The target was FliS, a flagellar secretion chaperone from Pseudomonadota.

Target sequence: MNSIARAAAYDDMATNSIVMGSSSHGLITLLFEELDNSLKAAEFFLDNQDLANTRKSVTKASRVLAGLQGSLDFDKGGELAVNLAELYRFCIKELIKVTSIADKEVVTGVRGLISPIHRAWNDMPETYKR

Starting nanobody, numbered sequentially along the chain: QVQLVESGGGLVQAGGSLRLSCGASGTGIVPLRMGWYRQASGKQRELVASISDEGSTIYADSVKGRFTISRDNAKNTVYLQMNSLKPEDTAVYYCKAFIVVNGRFNNYWGQGTQVTVSS

Structure prediction before any mutation:
Amino acid sequence: MNSIARAAAYDDMATNSIVMGSSSHGLITLLFEELDNSLKAAEFFLDNQDLANTRKSVTKASRVLAGLQGSLDFDKGGELAVNLAELYRFCIKELIKVTSIADKEVVTGVRGLISPIHRAWNDMPETYKR
Amino acid sequence: QVQLVESGGGLVQAGGSLRLSCGASGTGIVPLRMGWYRQASGKQRELVASISDEGSTIYADSVKGRFTISRDNAKNTVYLQMNSLKPEDTAVYYCKAFIVVNGRFNNYWGQGTQVTVSS
Repeated sequence: MNSIARAAAYDDMATNSIVMGSSSHGLITLLFEELDNSLKAAEFFLDNQDLANTRKSVTKASRVLAGLQGSLDFDKGGELAVNLAELYRFCIKELIKVTSIADKEVVTGVRGLISPIHRAWNDMPETYKR
Repeated sequence: QVQLVESGGGLVQAGGSLRLSCGASGTGIVPLRMGWYRQASGKQRELVASISDEGSTIYADSVKGRFTISRDNAKNTVYLQMNSLKPEDTAVYYCKAFIVVNGRFNNYWGQGTQVTVSS
């Protein structure tokens, strides 16, 4: 059984009242939204040469990715869950590079990898949203 | 441009062993995950074993304790050591590689190698 690593892994997100009212699908949707926001913020701060806030944004994005990874159900998800786990791990490793080498293209690359997954999650038929 | 080439298949008696190899060419990128799938006649393709670039492994329950997956990242090659083979292991064995490059990801498949286990 999949468990959502919600409050214990993401202390900053535990204070968000939206998370308190969400279903399992809704919780994952909020994680994707927070991931998008954190990555956009990182790009913005990199454009403005604000390295301190870049690092904060990238760290938050990495924590959200770990939460998404922890939500995967390998028993039910099979190959898809394995591929997503590897992809999320890769994205985290890429974002760690940004804390050393302020490279916006790394962040943009991670956004490109995540965007189609987020879209597919949002486009899930209502019968699978629980 | 990425090509996966399997080798090591063949005919073996029950209880015997085989070692499969699969090399990935046409890329310098180390695949995030490589693995083996098999398809017996009339059945769906199923995972046998896979291994990440950092050594994390997954095995199908039917092969645990008998098969061992390993890889050599410098050669972009994955190996499957198959021991205590059973007739039920008879199938075409396919290599797969999961590769991420330039903000995109793809699965690549080999052409397959036949493994036949006689009783």

All structures and binding effects described here were computed, and none was measured.

The first variant was S52M/F105L. The nanobody's S52, in CDR2, grazed the target's E86 and R89, while its F105, in CDR3, packed against L87 and L113. Predicted affinity fell sharply, and the starting design remained the current lead. No reliable pose emerged. Leucine may have covered the hydrophobic patch less well than a ring, or methionine may have crowded the charged residues.

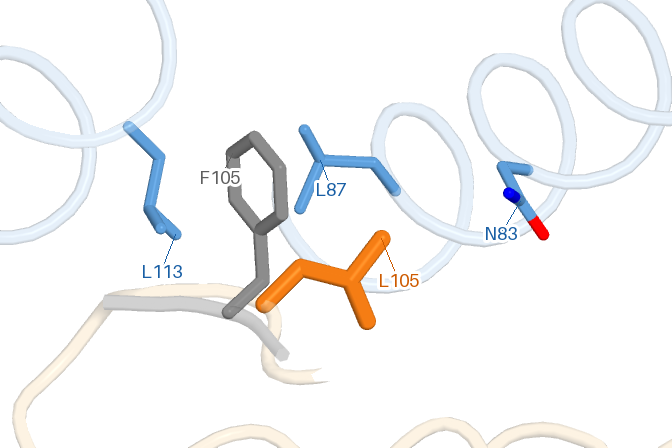
F105L near the target's N83, L87 and L113, with the old side chain gray, the new one orange and target residues blue. Throughout, dashed lines are the polar contacts of just the one model drawn; a bond that most other predictions lack is treated as absent in the text.

Next came N102D/G103S, both in CDR3. N102 had no persistent contact, and G103 only brushed the target's G109, G112 and L113. Predicted affinity rose, making this the current lead. D102 still had no steady partner, but S103 packed against the target's G109. A glycine leaves room on a helix surface, which serine plausibly began to fill, though an indirect effect of D102 could not be excluded.

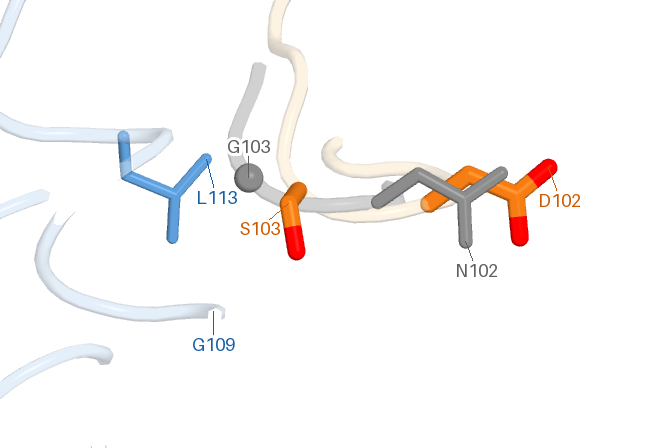
G103S and N102D, with the target's G109 and L113.

S103R/F105H replaced that serine on the target's G109, together with the phenylalanine, which now lay across L87, L113, P116 and I117. The result was a large fall in predicted affinity. The complex could not be modelled with confidence, perhaps because a long, charged arginine and a polar histidine suited this largely nonpolar surface poorly.

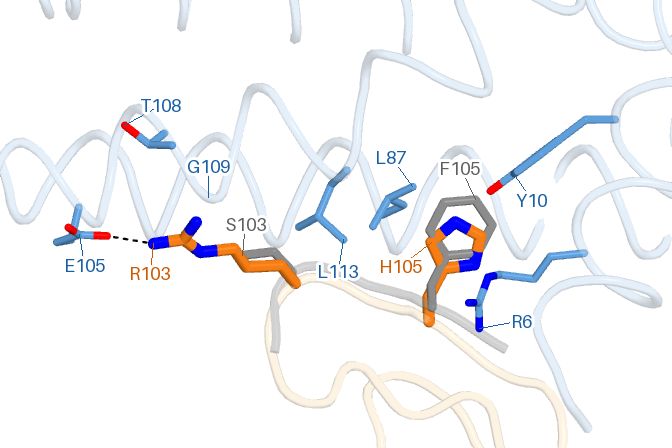
F105H and S103R among target residues including L87, E105, G109 and L113.

L32T/S103G changed the CDR1 leucine that rested on the target's F90 and removed the serine side chain beside G109. Predicted affinity dropped steeply, with no dependable pose. Since the starting design had docked with glycine at 103, suspicion fell more on threonine, which is shorter and more polar than leucine and a poorer partner for an aromatic ring.

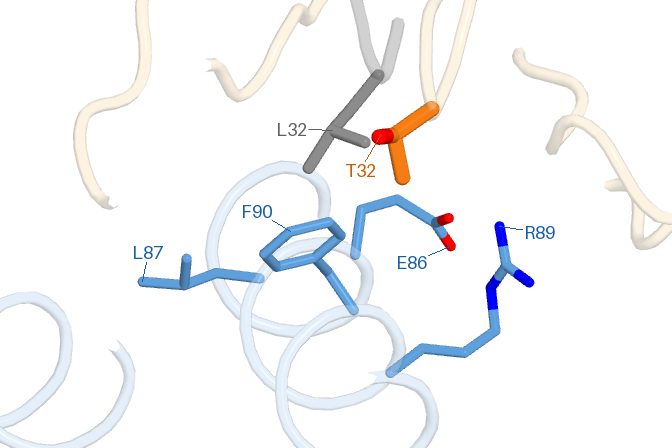
L32T beside the target's E86, L87, R89 and F90.

In F98V/R104L, both mutations lay in CDR3. F98 had packed against the target's N83, E86 and L87, whereas R104 barely reached L113. This variant lost much of its predicted affinity and had no well-defined placement. Valine probably could not span the surface the ring had covered, although losing the arginine may also have mattered.

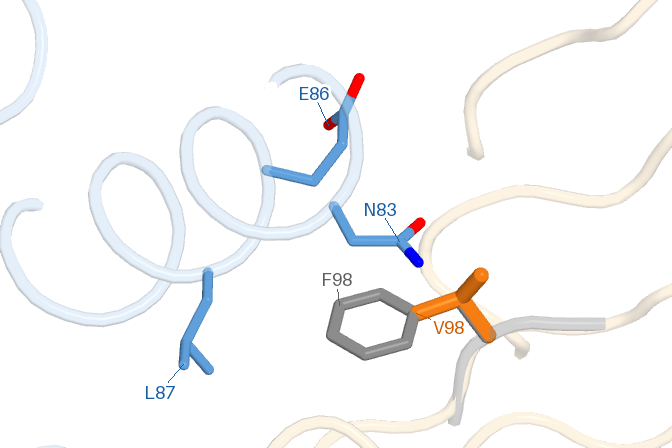
F98V with the target's N83, E86 and L87.

S103D/F105I returned to the serine on the target's G109 and the ring on L87, L113, P116 and I117. Predicted affinity fell far below that of the current lead. With no trustworthy pose, the cause was uncertain. Isoleucine kept the hydrophobicity but not the broad, flat shape, and aspartate brought negative charge toward the target's E94.

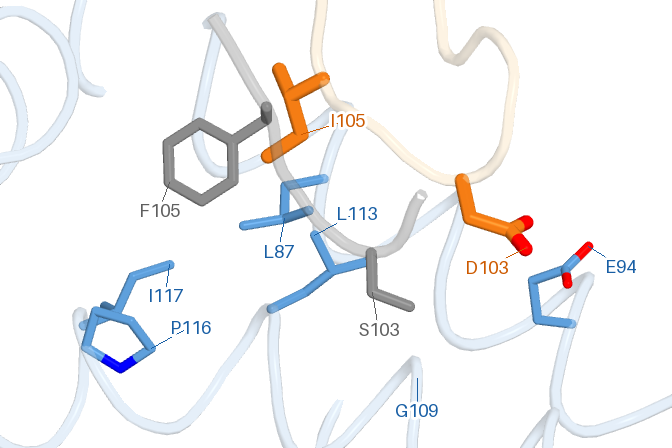
F105I and S103D near the target's L87, E94, G109, L113, P116 and I117.

L32I/F98L/F105S altered the nanobody's contacts with F90, with N83, E86 and L87, and with the patch around L113, respectively. Again predicted affinity fell heavily, and the binder found no convincing position. Removing both aromatic rings likely stripped away too much packing around the target's L87.

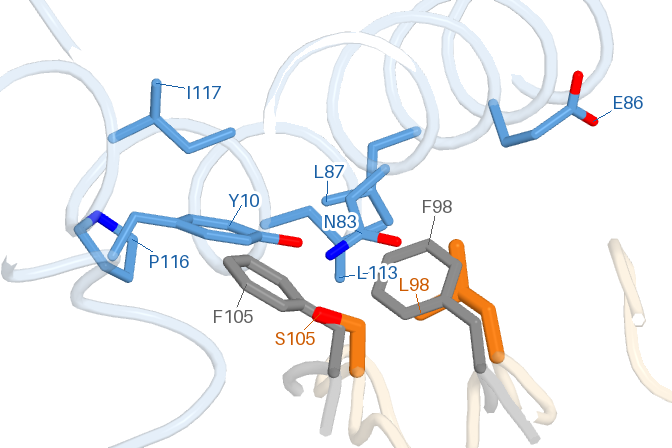
F105S and F98L, with target residues including N83, E86, L87 and L113.

The next variant was E54Q/F98D/V100E. In CDR2, E54 formed salt bridges with the target's R89 and K93. In CDR3, F98 lay on N83, E86 and L87, and V100 on F90 and L113. A severe fall in predicted affinity followed, without a credible pose. The mutations neutralized a well-paired charge and put carboxylates at hydrophobic contacts, one beside the target's acidic E86, and any of these could have been costly.

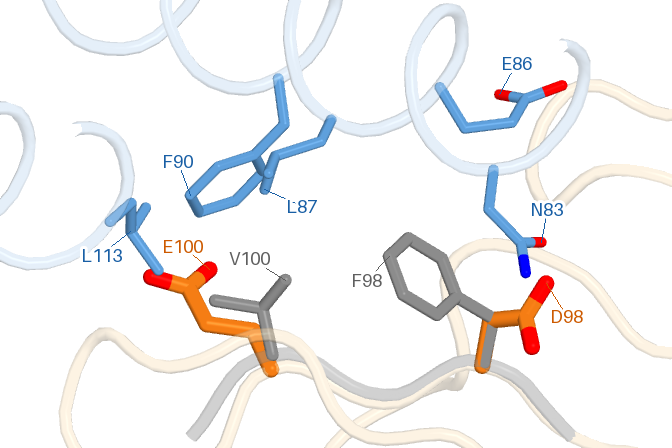
F98D and V100E against the target's N83, E86, L87, F90 and L113.

S52N/S103Y/F105Y enlarged the serine that skimmed the target's E86 and R89, the serine on G109, and the ring on the L87 and L113 patch. Predicted affinity rose, and the variant became the current lead. N52 packed against the target's E86 and hydrogen-bonded to it. Y103 stretched over F90, G109 and L113 and made a hydrogen bond to E94, a good match for a ring tipped with a hydroxyl. Y105 kept only its contact with L87, so the gains at 52 and 103 may have outweighed a loss there.

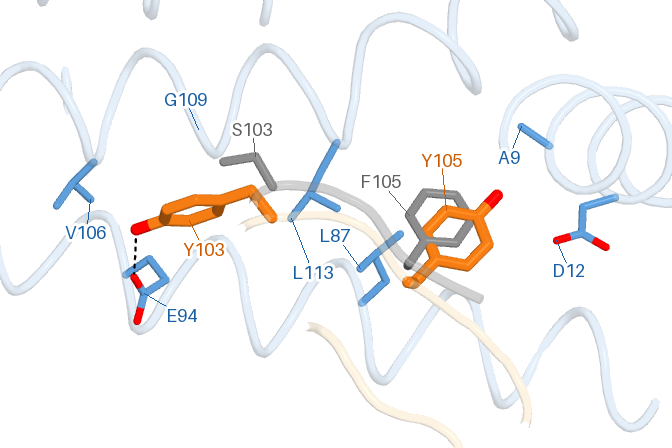
S103Y and F105Y with target residues including L87, E94, G109 and L113.

D53E/Y103D changed that new tyrosine, with its packing and its bond to the target's E94, along with a CDR2 aspartate that paired with R89 while sitting near the like-charged E86. Predicted affinity fell a long way, and no pose could be trusted. Aspartate at 103 gave up the ring and would probably repel E94. The effect of the longer acid at 53 could not be separated from this.

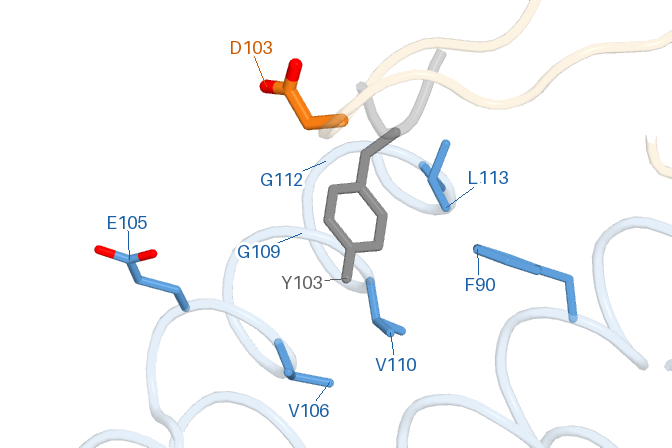
Y103D near target residues including F90, E105, G109 and L113.

In E54R/Y103S, the glutamate bridging the target's R89 and K93 was replaced, as was the tyrosine spanning F90, E94, G109 and L113. Predicted affinity fell markedly. R54 still packed against R89, but now set one positive charge beside another, and S103 reached only G109. Serine had served in an earlier lead, so the charge reversal likely added its own penalty to the lost packing.

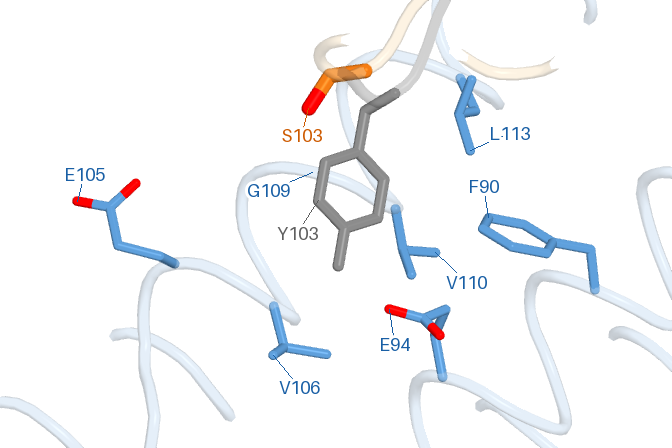
Y103S with target residues including F90, E94, G109 and L113.

L32S/F98L/Y103D touched all of the following: the leucine on the target's E86 and F90, the phenylalanine on N83 and E86, and the tyrosine between F90 and L113. The fall in predicted affinity was large, and the nanobody shifted. S32 hydrogen-bonded to E86 and, through a backbone interaction, to R89. L98 held only E86, and D103 left its site, just grazing the target's S3. Elsewhere, the nanobody's I58 moved from V82 to F74 on the target. The new polar contacts apparently could not replace the hydrophobic packing around F90.

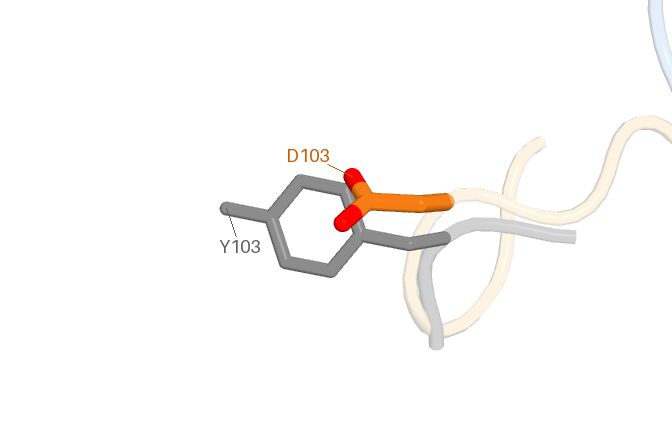
Y103D, with no target residue near enough to be drawn.

E54N/F98V/Y105M replaced the acid paired with the target's R89 and K93, the ring on N83 and E86, and the ring on L87. Predicted affinity dropped well below the current lead's. M105 preserved the L87 contact, but N54 scarcely reached R89 and V98 had no lasting partner. The lost salt bridges and the gap at 98 seemed the likeliest causes.

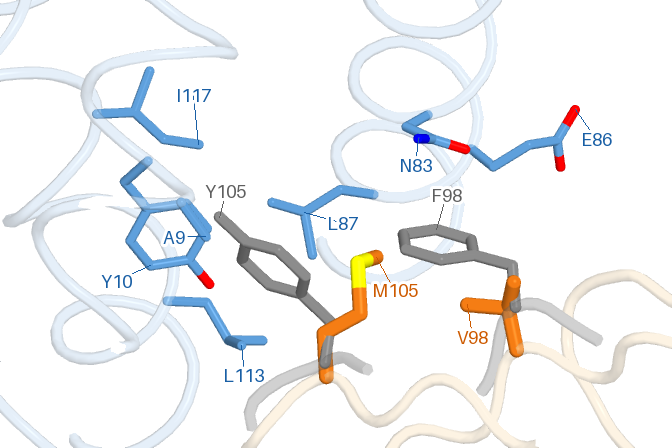
Y105M and F98V with target residues including N83, E86, L87 and L113.

Y105F/N107T took the hydroxyl off the tyrosine resting on the target's L87 and changed a CDR3 asparagine that lightly touched N83. Predicted affinity rose, and this became the current lead. F105 again covered L87, L113, P116 and I117, while T107 stayed at the fringe of N83. The nanobody's V30 gained packing on F90 and its L32 on L87, although its F98 lost E86. The nonpolar patch seemed to accept a plain ring more readily, but the two mutations were not tested apart.

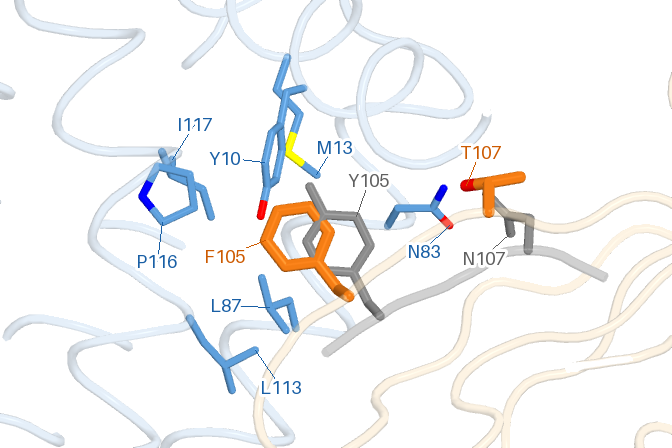
Y105F and N107T with target residues including N83, L87, L113, P116 and I117.

D53N/F98S changed the aspartate that now bridged the target's R89 and K93, close to E86, and the ring lying on N83 and L87. Predicted affinity fell substantially, and the pose moved. N53 retained only a hydrogen bond to R89, and S98 hardly met N83. The nanobody's V30 left F90, its L32 and F105 both left L87, and F105 slid onto N83. This suggested that F98 helped seat its neighbors, and that any relief of repulsion from E86 was too small to offset the losses.

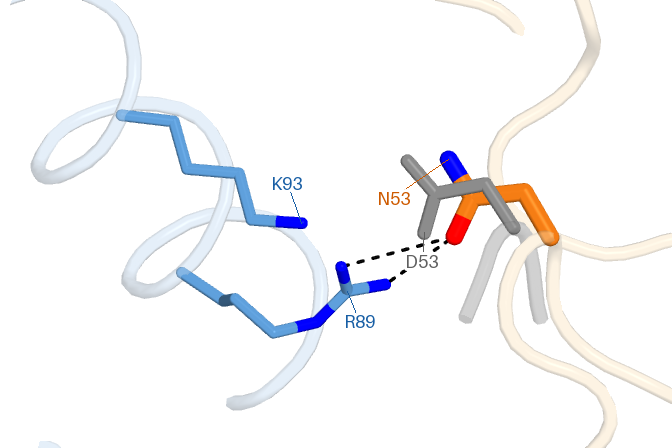
D53N beside the target's R89 and K93.

E54D/Y103G shortened the acid that reached the target's R89 and K93 and removed the side chain covering F90, E94, G109 and L113. There was a steep fall in predicted affinity, and the docking became uncertain. Glycine surrendered the tyrosine's packing and hydrogen bond, but the starting design had docked without them, so the shorter reach of D54 may have contributed too.

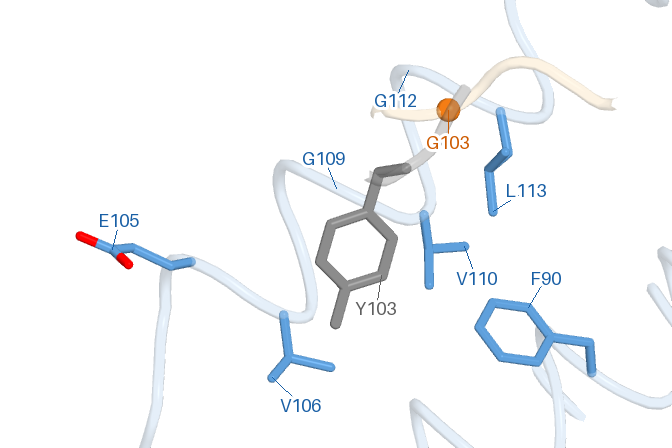
Y103G with target residues including F90, G109 and L113.

L32F/F105Y/N106T altered the leucine nestled against the target's E86, L87 and F90, the ring on L87, L113, P116 and I117, and a CDR3 asparagine with no steady contact. Predicted affinity fell sharply, leaving no reliable pose. An earlier lead had tolerated Y105, so that mutation alone was an unlikely explanation. A phenylalanine at 32 may have been too bulky, or T106 may have disturbed the loop.

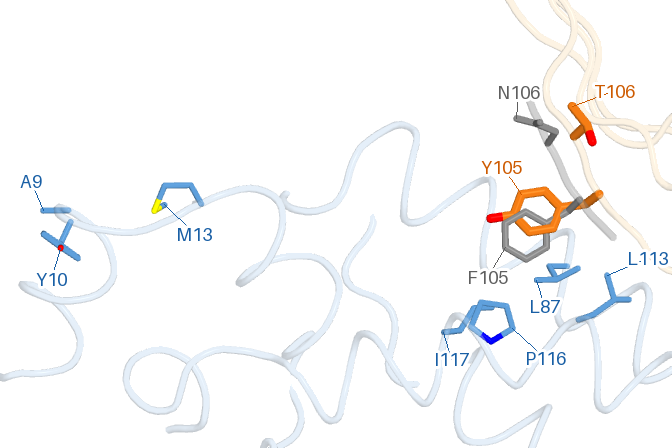
F105Y and N106T with target residues including L87, L113, P116 and I117.

The best design overall was therefore the one produced by Y105F/N107T, differing from the start by S52N/N102D/G103Y/N107T. Its predicted affinity was far higher than the starting design's, and its interface was modelled with confidence.

Final sequence: QVQLVESGGGLVQAGGSLRLSCGASGTGIVPLRMGWYRQASGKQRELVASINDEGSTIYADSVKGRFTISRDNAKNTVYLQMNSLKPEDTAVYYCKAFIVVDYRFNTYWGQGTQVTVSS

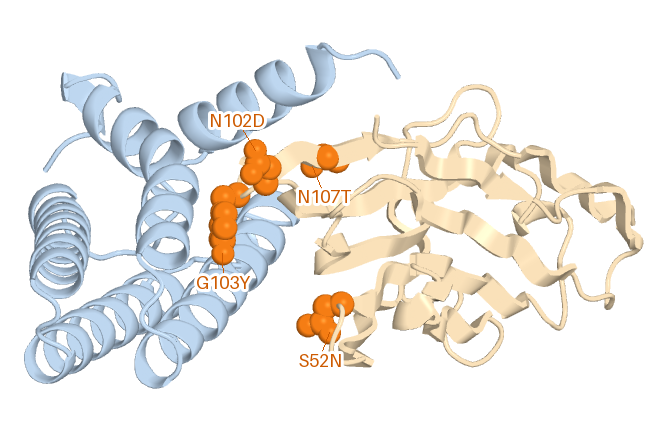
The final complex, with the target pale blue, the nanobody pale orange and side chains that differ from the start as orange spheres.

The predictions favored a binder that covered the hydrophobic helical surface formed by the target's L87, F90, L113, P116 and I117. On the nanobody, this meant phenylalanines at 98 and 105, medium-sized aliphatic side chains at 30, 32 and 100, and a tyrosine at 103 that lay over the target's G109 and reached E94 with its hydroxyl.

Around that core, they favored complementary polar groups. The nanobody's acidic D53 and E54 met the target's R89 and K93, its R33 and N52 engaged E86, and its K96 and framework Y37 engaged E79, while its R33 and I58 packed on V82. The contacts did not show whether the binder's D102 or T107 helped.

Predicted affinity fell in variants that removed the ring at 98 or 105, replaced L32, put a charge at 100 or 103, or neutralized or reversed the acids at 53 and 54. Because every variant combined mutations, these were patterns rather than isolated effects, but together they favored keeping the aromatic core and salt bridges intact while extending small side chains toward nearby partners.